Student: A serine, the one that typically bears an acyl carrier protein's phosphopantetheine arm, lies in the site this minibinder covers. The target is the acyl carrier protein of a Geodermatophilaceae bacterium.

Target sequence: MTSTLTDDRTEVLAALRREIGRVRPDLPADLDGAARLMTDLGLDSLDVVELVARVEESFRICVADEDWPTLRCLNRIADHVIAHSALERG

Starting binder: STEEKLDAAESAIFEYQRLVQTVNDKEAREKMYNEIMEMFAKIPESERLQNLKHALALVQADAIEKLSQ

Predicted structure:
């Protein structure tokens, strides 16, 4: 049961890299999941809102208001997706 | 108008983000955050306002992190 989460995380991160590439096509394809979206990668705050909106649509999730401050890198967005998508309540 | 207020709030958020990225001034950051919150209080709820609130939350998270550096 828990071993599938690692495979899901890898696939989620790959999808997130594709989505951020649609928002910021100037960025490298193989971004470090720990790099900070705004301070390290140079996204403005509305770029990140757009990224999250694309993620919400792709994964059929809704990010609660209180969770938005936690979404500062791709790793954190991936954690949120895994916790709140079809694999929820792991 | 509501659209003009939303445009002003959006501009203030971008100014706040620039301040967080360029100036290490805790009092200026807190003042700007509070001004944006006051602007939000005068705007009827909408999808655009919700997006701006999310944008502010993201910038504020960075502001807090920069203070710990």
């Amino acid at each position: 049961m828990t071993s599938t989460l690692t495979d899901d995380r890898t696939e989620v991160l790959a999808a997130l890299r594709r989505e951020i590439g649609r928002v910021r096509p100037d960025l490298p394809a193989d971004l470090d999941g720990a790099a900070r979206l705004m301070t390290d990668l140079g996204l403005d705050s509305l770029d990140v809102v757009e990224l999250v909106a694309r993620v919400e649509e792709s994964f059929r999730i809704c990010v609660a208001d209180e969770d938005w401050p936690t979404l500062r890198c791709l790793n954190r967005i991936a954690d949120h997706v895994i916790a709140h998508s079809a694999l929820e309540r792991g | 108008s509501t659209e003009e207020k939303l445009d002003a709030a959006e501009s203030a958020i971008f100014e706040y983000q620039r301040l967080v990225q360029t100036v290490n001034d805790k009092e200026a950051r807190e003042k700007m955050y509070n001004e944006i919150m006051e602007m939000f209080a005068k705007i009827p709820e909408s999808e655009r306002l919700q997006n701006l609130k999310h944008a502010l939350a993201l910038v504020q998270a960075d502001a807090i992190e920069k203070l710990s550096q």

Tutor: Every structure and outcome here is computed, with nothing measured in a lab.

Student: On binder helix 3, His54 hydrogen-bonds to target Asp65 and Trp68 and rests against that tryptophan, while Glu65 salt-bridges target Arg36 and Arg72. Is predicted binding better after His54Tyr/Glu65Gln, or not?

Tutor: It's far worse, and no reliable pose emerges. Tyrosine may not fit histidine's hydrogen bonds, and glutamine lacks the charge for salt bridges.

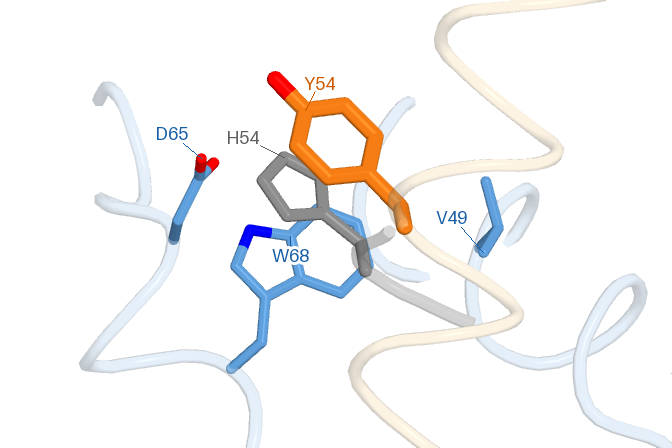
His54Tyr near target Val49, Asp65 and Trp68, with the old side chain gray, the new one orange and target residues blue. Here and below, any dashes link polar atoms that lie close in one sampled model; some don't hold up in repeat predictions, and the text doesn't count them.

Student: Binder Phe14 touches target Asp44 and Leu46, Ala55 meets target Ser45, and Ala61 meets target Pro69. Does Phe14Leu/Ala55Asn/Ala61Leu improve binding?

Tutor: No, predicted binding is much worse, with placement uncertain. Enlarging the alanines may crowd the interface.

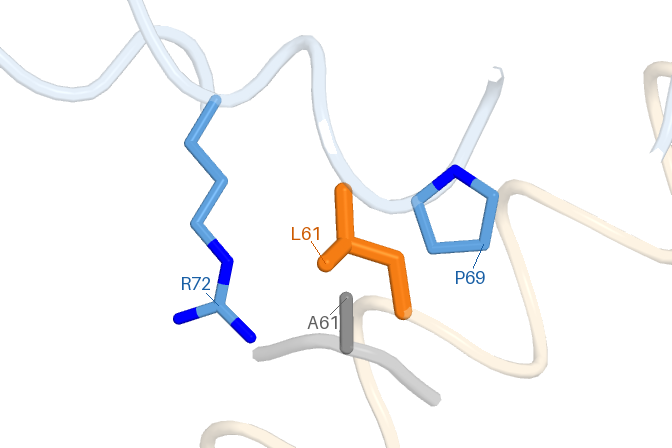
Ala61Leu beside target Pro69 and Arg72.

Student: Binder Leu58 nestles among target Met38, Val48 and Trp68, and Gln50 grazes target Asp65. What would you anticipate from Phe14Tyr/Gln50Leu/Leu58Phe?

Tutor: A steep predicted decline, without a trustworthy pose. A rigid ring may suit leucine's hydrophobic pocket poorly, though any of these mutations could contribute.

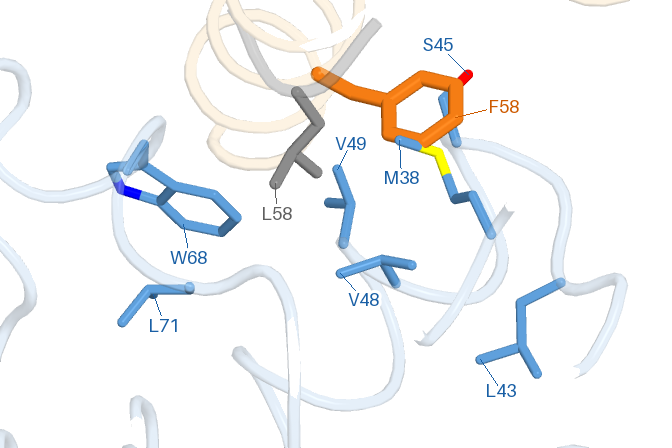
Leu58Phe, overlaid on the baseline pose, among target Met38, Val48 and Trp68.

Student: Does His54Met/Ala55Phe/Leu58Met, at positions facing target Trp68 and Ser45, favour binding or disfavour it?

Tutor: It strongly disfavours it in the prediction, leaving the arrangement unresolved. Methionine cannot replace histidine's hydrogen bonds, and phenylalanine may be too bulky against target Ser45.

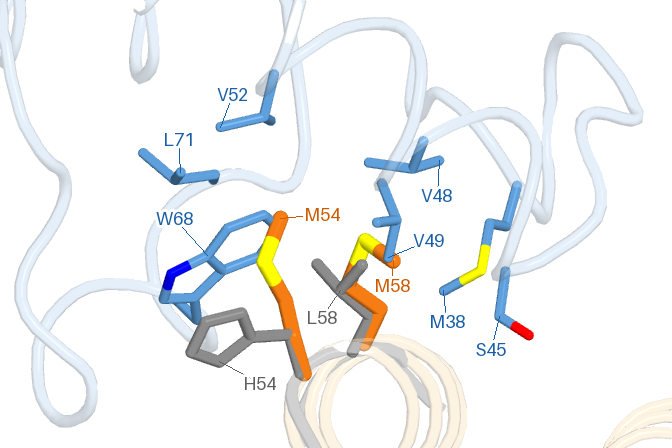
His54Met/Leu58Met, overlaid on the baseline pose, near target Met38, Val48 and Trp68.

Student: Leu58Ile/Ala61Met alters the pocket leucine and the alanine against target Pro69. Does this mutant bind less well than the baseline, our best design so far?

Tutor: Yes, far less well, as modelled. No dependable pose shows why, but isoleucine's branching or methionine's length could spoil the fit.

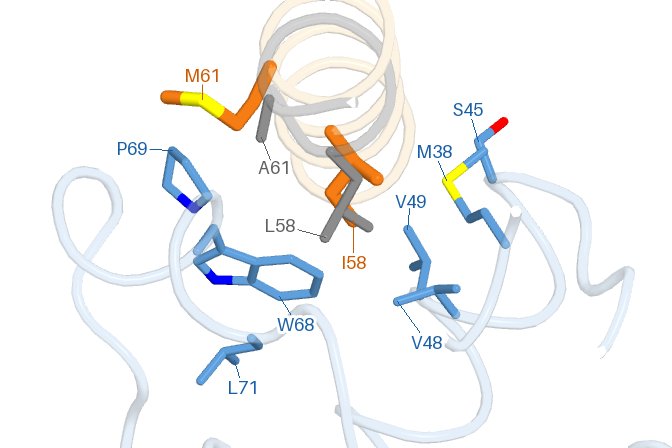
Leu58Ile/Ala61Met near target Met38, Val48, Trp68 and Pro69.

Student: Binder Val23, in a loop, and Glu47, in helix 3, have no lasting target contact. Does Val23Ser/Glu47Pro leave affinity intact?

Tutor: Predicted affinity actually increases, making this the baseline. Neither new residue steadily touches the target, but binder Asp62 gains a salt bridge with target Arg72. The effect seems indirect, perhaps through the positioning of helix 3.

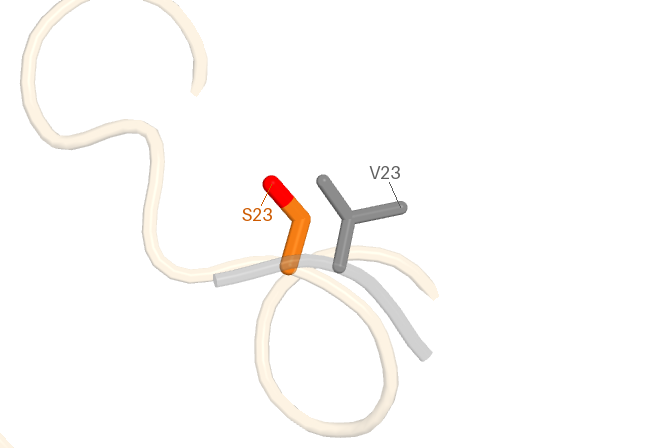
Val23Ser, with no target residue near enough to draw.

Student: Binder Ala61 now touches target Pro69 and Arg72, and His54 still holds target Asp65 and Trp68. Is binding better after His54Leu/Ala61Trp, or not?

Tutor: It's predicted to be far worse, with no convincing placement. Losing histidine's hydrogen bonds or accommodating tryptophan's bulk could explain it.

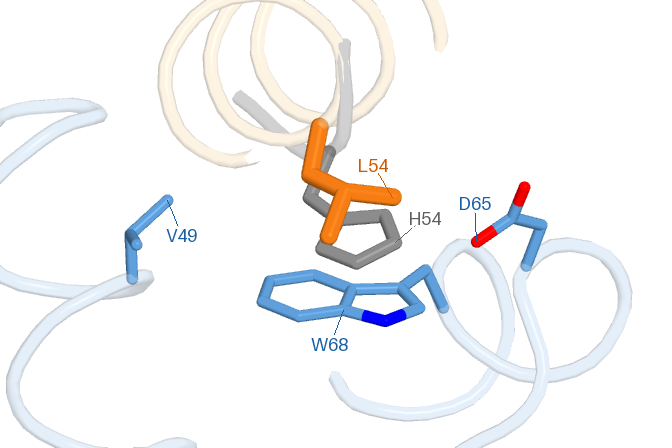
His54Leu near target Val49, Asp65 and Trp68.

Student: Binder Gln17 hydrogen-bonds to the backbone of target Leu43 and Ser45, while Ala57 skims target Pro69. Does Gln17Phe/Ala57Gln improve binding?

Tutor: No, computed binding is much worse, and the pose is uncertain. Phenylalanine's side chain cannot make those hydrogen bonds, which plausibly contributes.

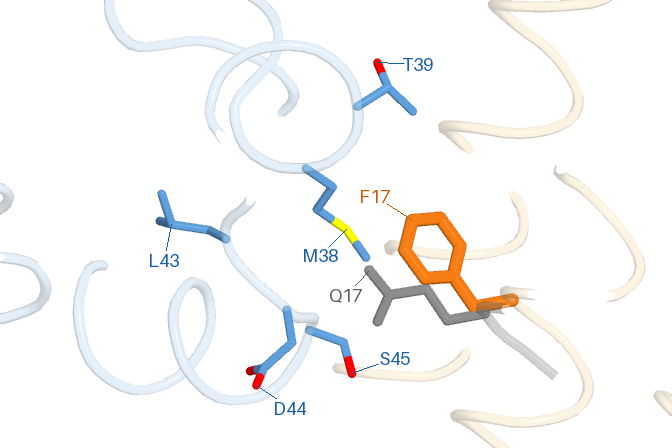
Gln17Phe near target Leu43, Asp44 and Ser45.

Student: Phe14Asn/Gln17Tyr/Ala57Tyr changes those same positions, plus the ring against target Asp44 and Leu46. What would you expect?

Tutor: A large predicted decline, again without a credible pose. Asparagine offers little hydrophobic surface, and tyrosine probably cannot copy glutamine's bonding geometry.

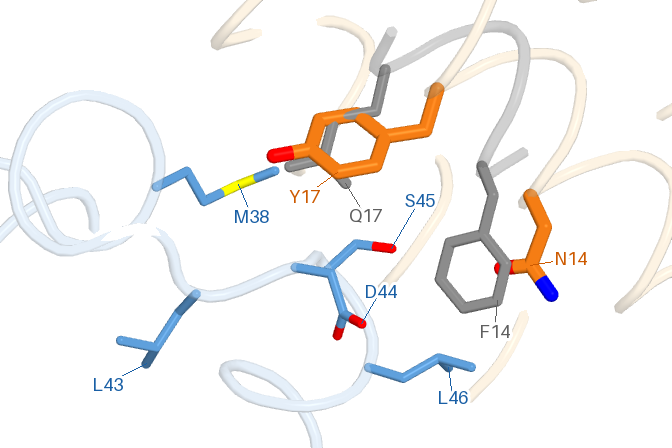
Phe14Asn/Gln17Tyr near target Leu43, Asp44, Ser45 and Leu46.

Student: Binder Gln50 now hydrogen-bonds to target Asp65, Leu52 touches target Leu46, and Leu58 occupies its pocket. Does Gln50Arg/Leu52Phe/Leu58Ile favour binding or disfavour it?

Tutor: It heavily disfavours predicted binding. Binder Arg50 salt-bridges target Asp65, and the other replacements keep their partners, but binder Asp62 loses its bridge to target Arg72. Altered packing may shift the helix.

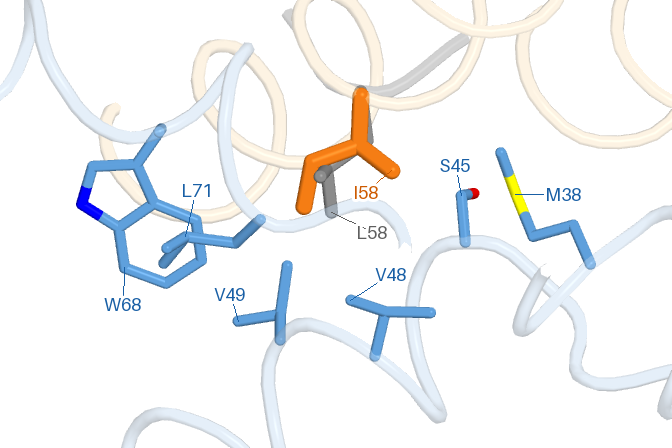
Leu58Ile among target Met38, Val48 and Trp68.

Student: Binder Glu10 lies against target Leu46, Asn51 against target Val49, and Ile64 has no regular partner. Does Glu10Lys/Asn51Asp/Ile64Lys bind less well than the baseline?

Tutor: Yes, less well in the prediction. Contacts at those positions are unchanged, but binder Asp62's salt bridge disappears. A charge against hydrophobic target Val49 may be unfavourable.

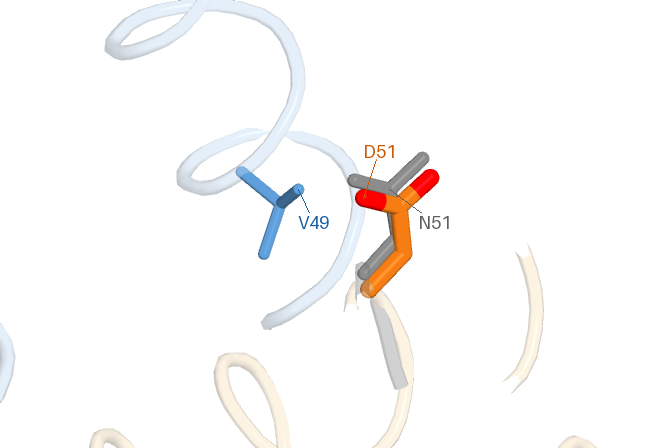
Asn51Asp beside target Val49.

Student: Leu58Phe/Asp62Tyr replaces the pocket leucine and the aspartate paired with target Arg72. Is affinity intact?

Tutor: No, predicted affinity drops sharply. Binder Phe58 touches target Val48 and Leu71, abandoning Met38 and Trp68, while binder Tyr62 meets target Met38 and Thr39. The salt bridge goes, as does binder Gln17's bond to target Leu43, suggesting a displaced interface.

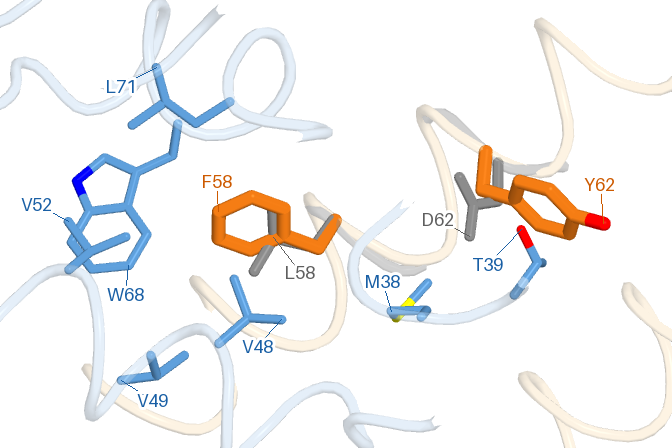
Leu58Phe/Asp62Tyr near target Met38, Thr39, Val48 and Leu71.

Student: Is binding better after Leu52Gln/Leu58Trp, which replaces the leucines against target Leu46 and in the pocket?

Tutor: No, it's modelled as far worse. Binder Gln52 disengages. Trp58 touches target Leu37, Met38, Ser45, Val48 and Leu71, hydrogen-bonding to the last one's backbone, and binder Gln17, Gln21 and Asp62 gain contact with target Met38. These additions may not compensate for packing lost against target Trp68 and Leu46.

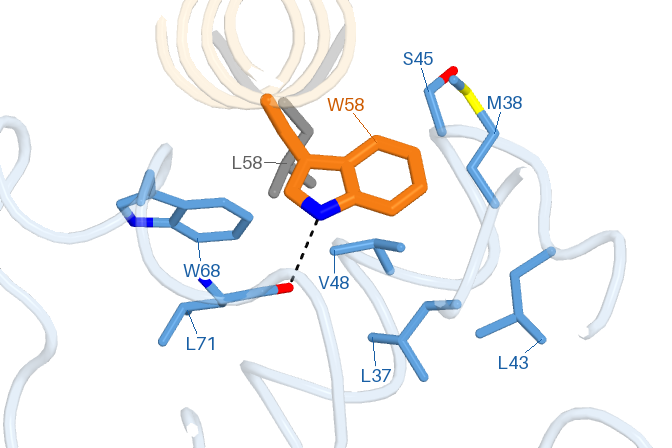
Leu58Trp among target Leu37, Met38, Val48, Trp68 and Leu71.

Student: Binder Phe14 rests on target Asp44 and Leu46, while Lys26 and Asn34, on binder helix 2, lack stable target contacts. Does Phe14Leu/Lys26Arg/Asn34Arg improve binding?

Tutor: Yes, predicted binding improves, and this becomes the baseline. Leu14 keeps the same partners, and neither arginine engages steadily. Binder Gln17 gains a hydrogen bond to target Ser45, while binder Leu52 leaves target Leu46. The smaller leucine may let helix 1 settle better, or the arginines may complement this acidic target from a distance.

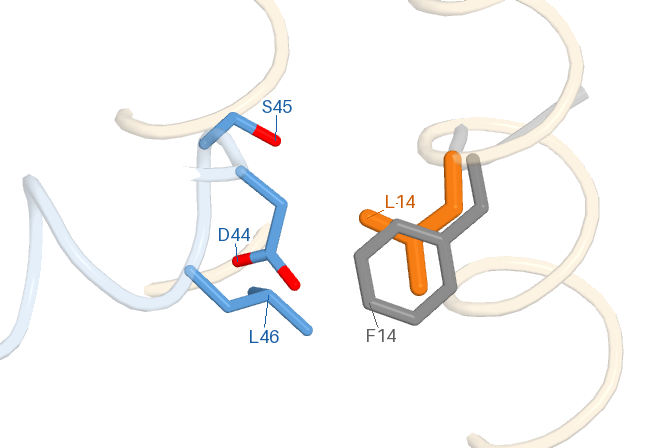
Phe14Leu beside target Asp44, Ser45 and Leu46.

Student: Binder Glu10 touches target Leu46, while binder Glu38 and Lys42 have no consistent partners. What would you anticipate from Glu10Lys/Glu38Ser/Lys42Ala?

Tutor: Essentially no predicted change, so the baseline stays. Lys10 still touches target Leu46, which trades binder Leu14 for Ala55, perhaps an even exchange.

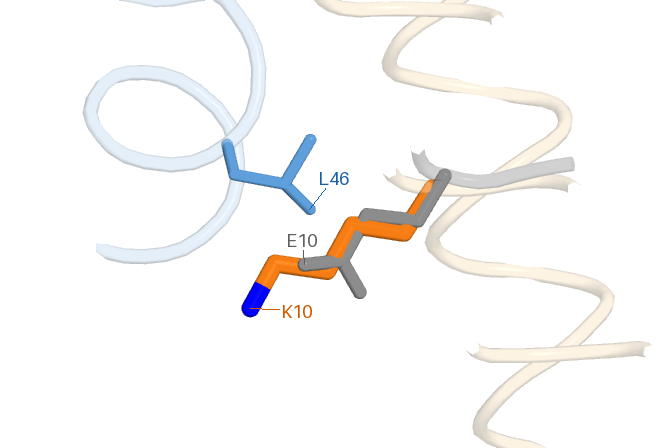
Glu10Lys beside target Leu46.

Student: Does Glu10Trp/Glu65Gln, changing the glutamates against target Leu46 and target Arg36 and Arg72, favour binding or disfavour it?

Tutor: It greatly disfavours computed binding. Trp10 keeps target Leu46, but Gln65 only brushes the arginines. Binder Leu14 loses target Leu46, and binder Ala61 loses packing and a backbone hydrogen bond with target Arg72. Both mutants containing Glu65Gln fare badly, suggesting the charge matters, although neither isolates it.

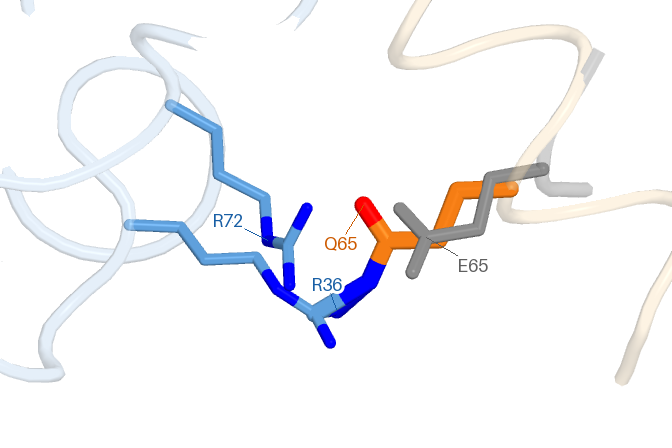
Glu65Gln near target Arg36 and Arg72.

Student: Glu10Lys/Lys42Ala changes just the glutamate against target Leu46 and that unengaged lysine. Does it bind less well than the baseline?

Tutor: No, about as well by prediction, and the baseline stands. Binder Lys10 and Leu14 both lose target Leu46, so that packing seems dispensable here.

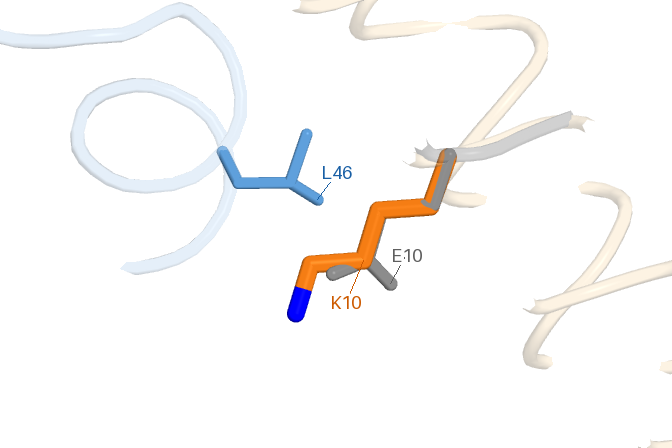
Glu10Lys with target Leu46.

Student: Which design is best overall, and what does this target want?

Tutor: The one carrying Phe14Leu/Val23Ser/Lys26Arg/Asn34Arg/Glu47Pro. It is predicted to bind far better than the start, with a confidently modelled interface.

Final binder: STEEKLDAAESAILEYQRLVQTSNDREAREKMYREIMEMFAKIPESPRLQNLKHALALVQADAIEKLSQ

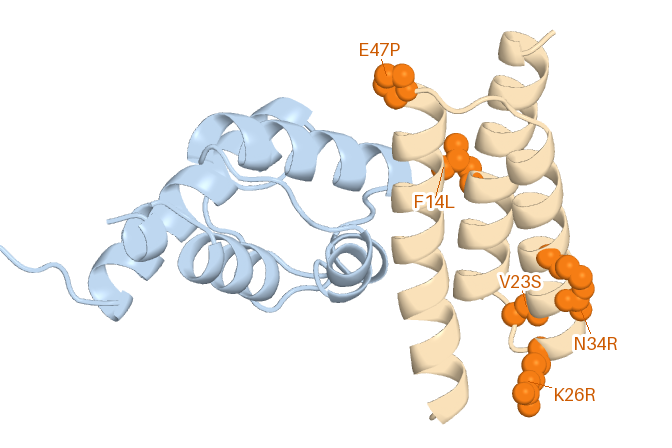
The final complex, with the target pale blue, the binder pale orange and side chains differing from the start as orange spheres.

Tutor: Mutations come in groups, so individual preferences are inferences. The predictions favour binder Leu58 among target Met38, Val48 and Trp68, binder His54 hydrogen-bonding to target Asp65 and Trp68, and binder Gln17 bonding to target Leu43 and Ser45. They also favour acidic Asp62 and Glu65 facing the target's arginines, small alanines at binder positions 55 and 61, and neutral amides at 50 and 51. Leucine suits position 14, and position 10 tolerates lysine.

They discourage aromatic or differently shaped residues at 58, bulk at the alanines, and removing those hydrogen bonds or charges. The predicted gains come with that core preserved, and mostly with mutations outside the contact surface.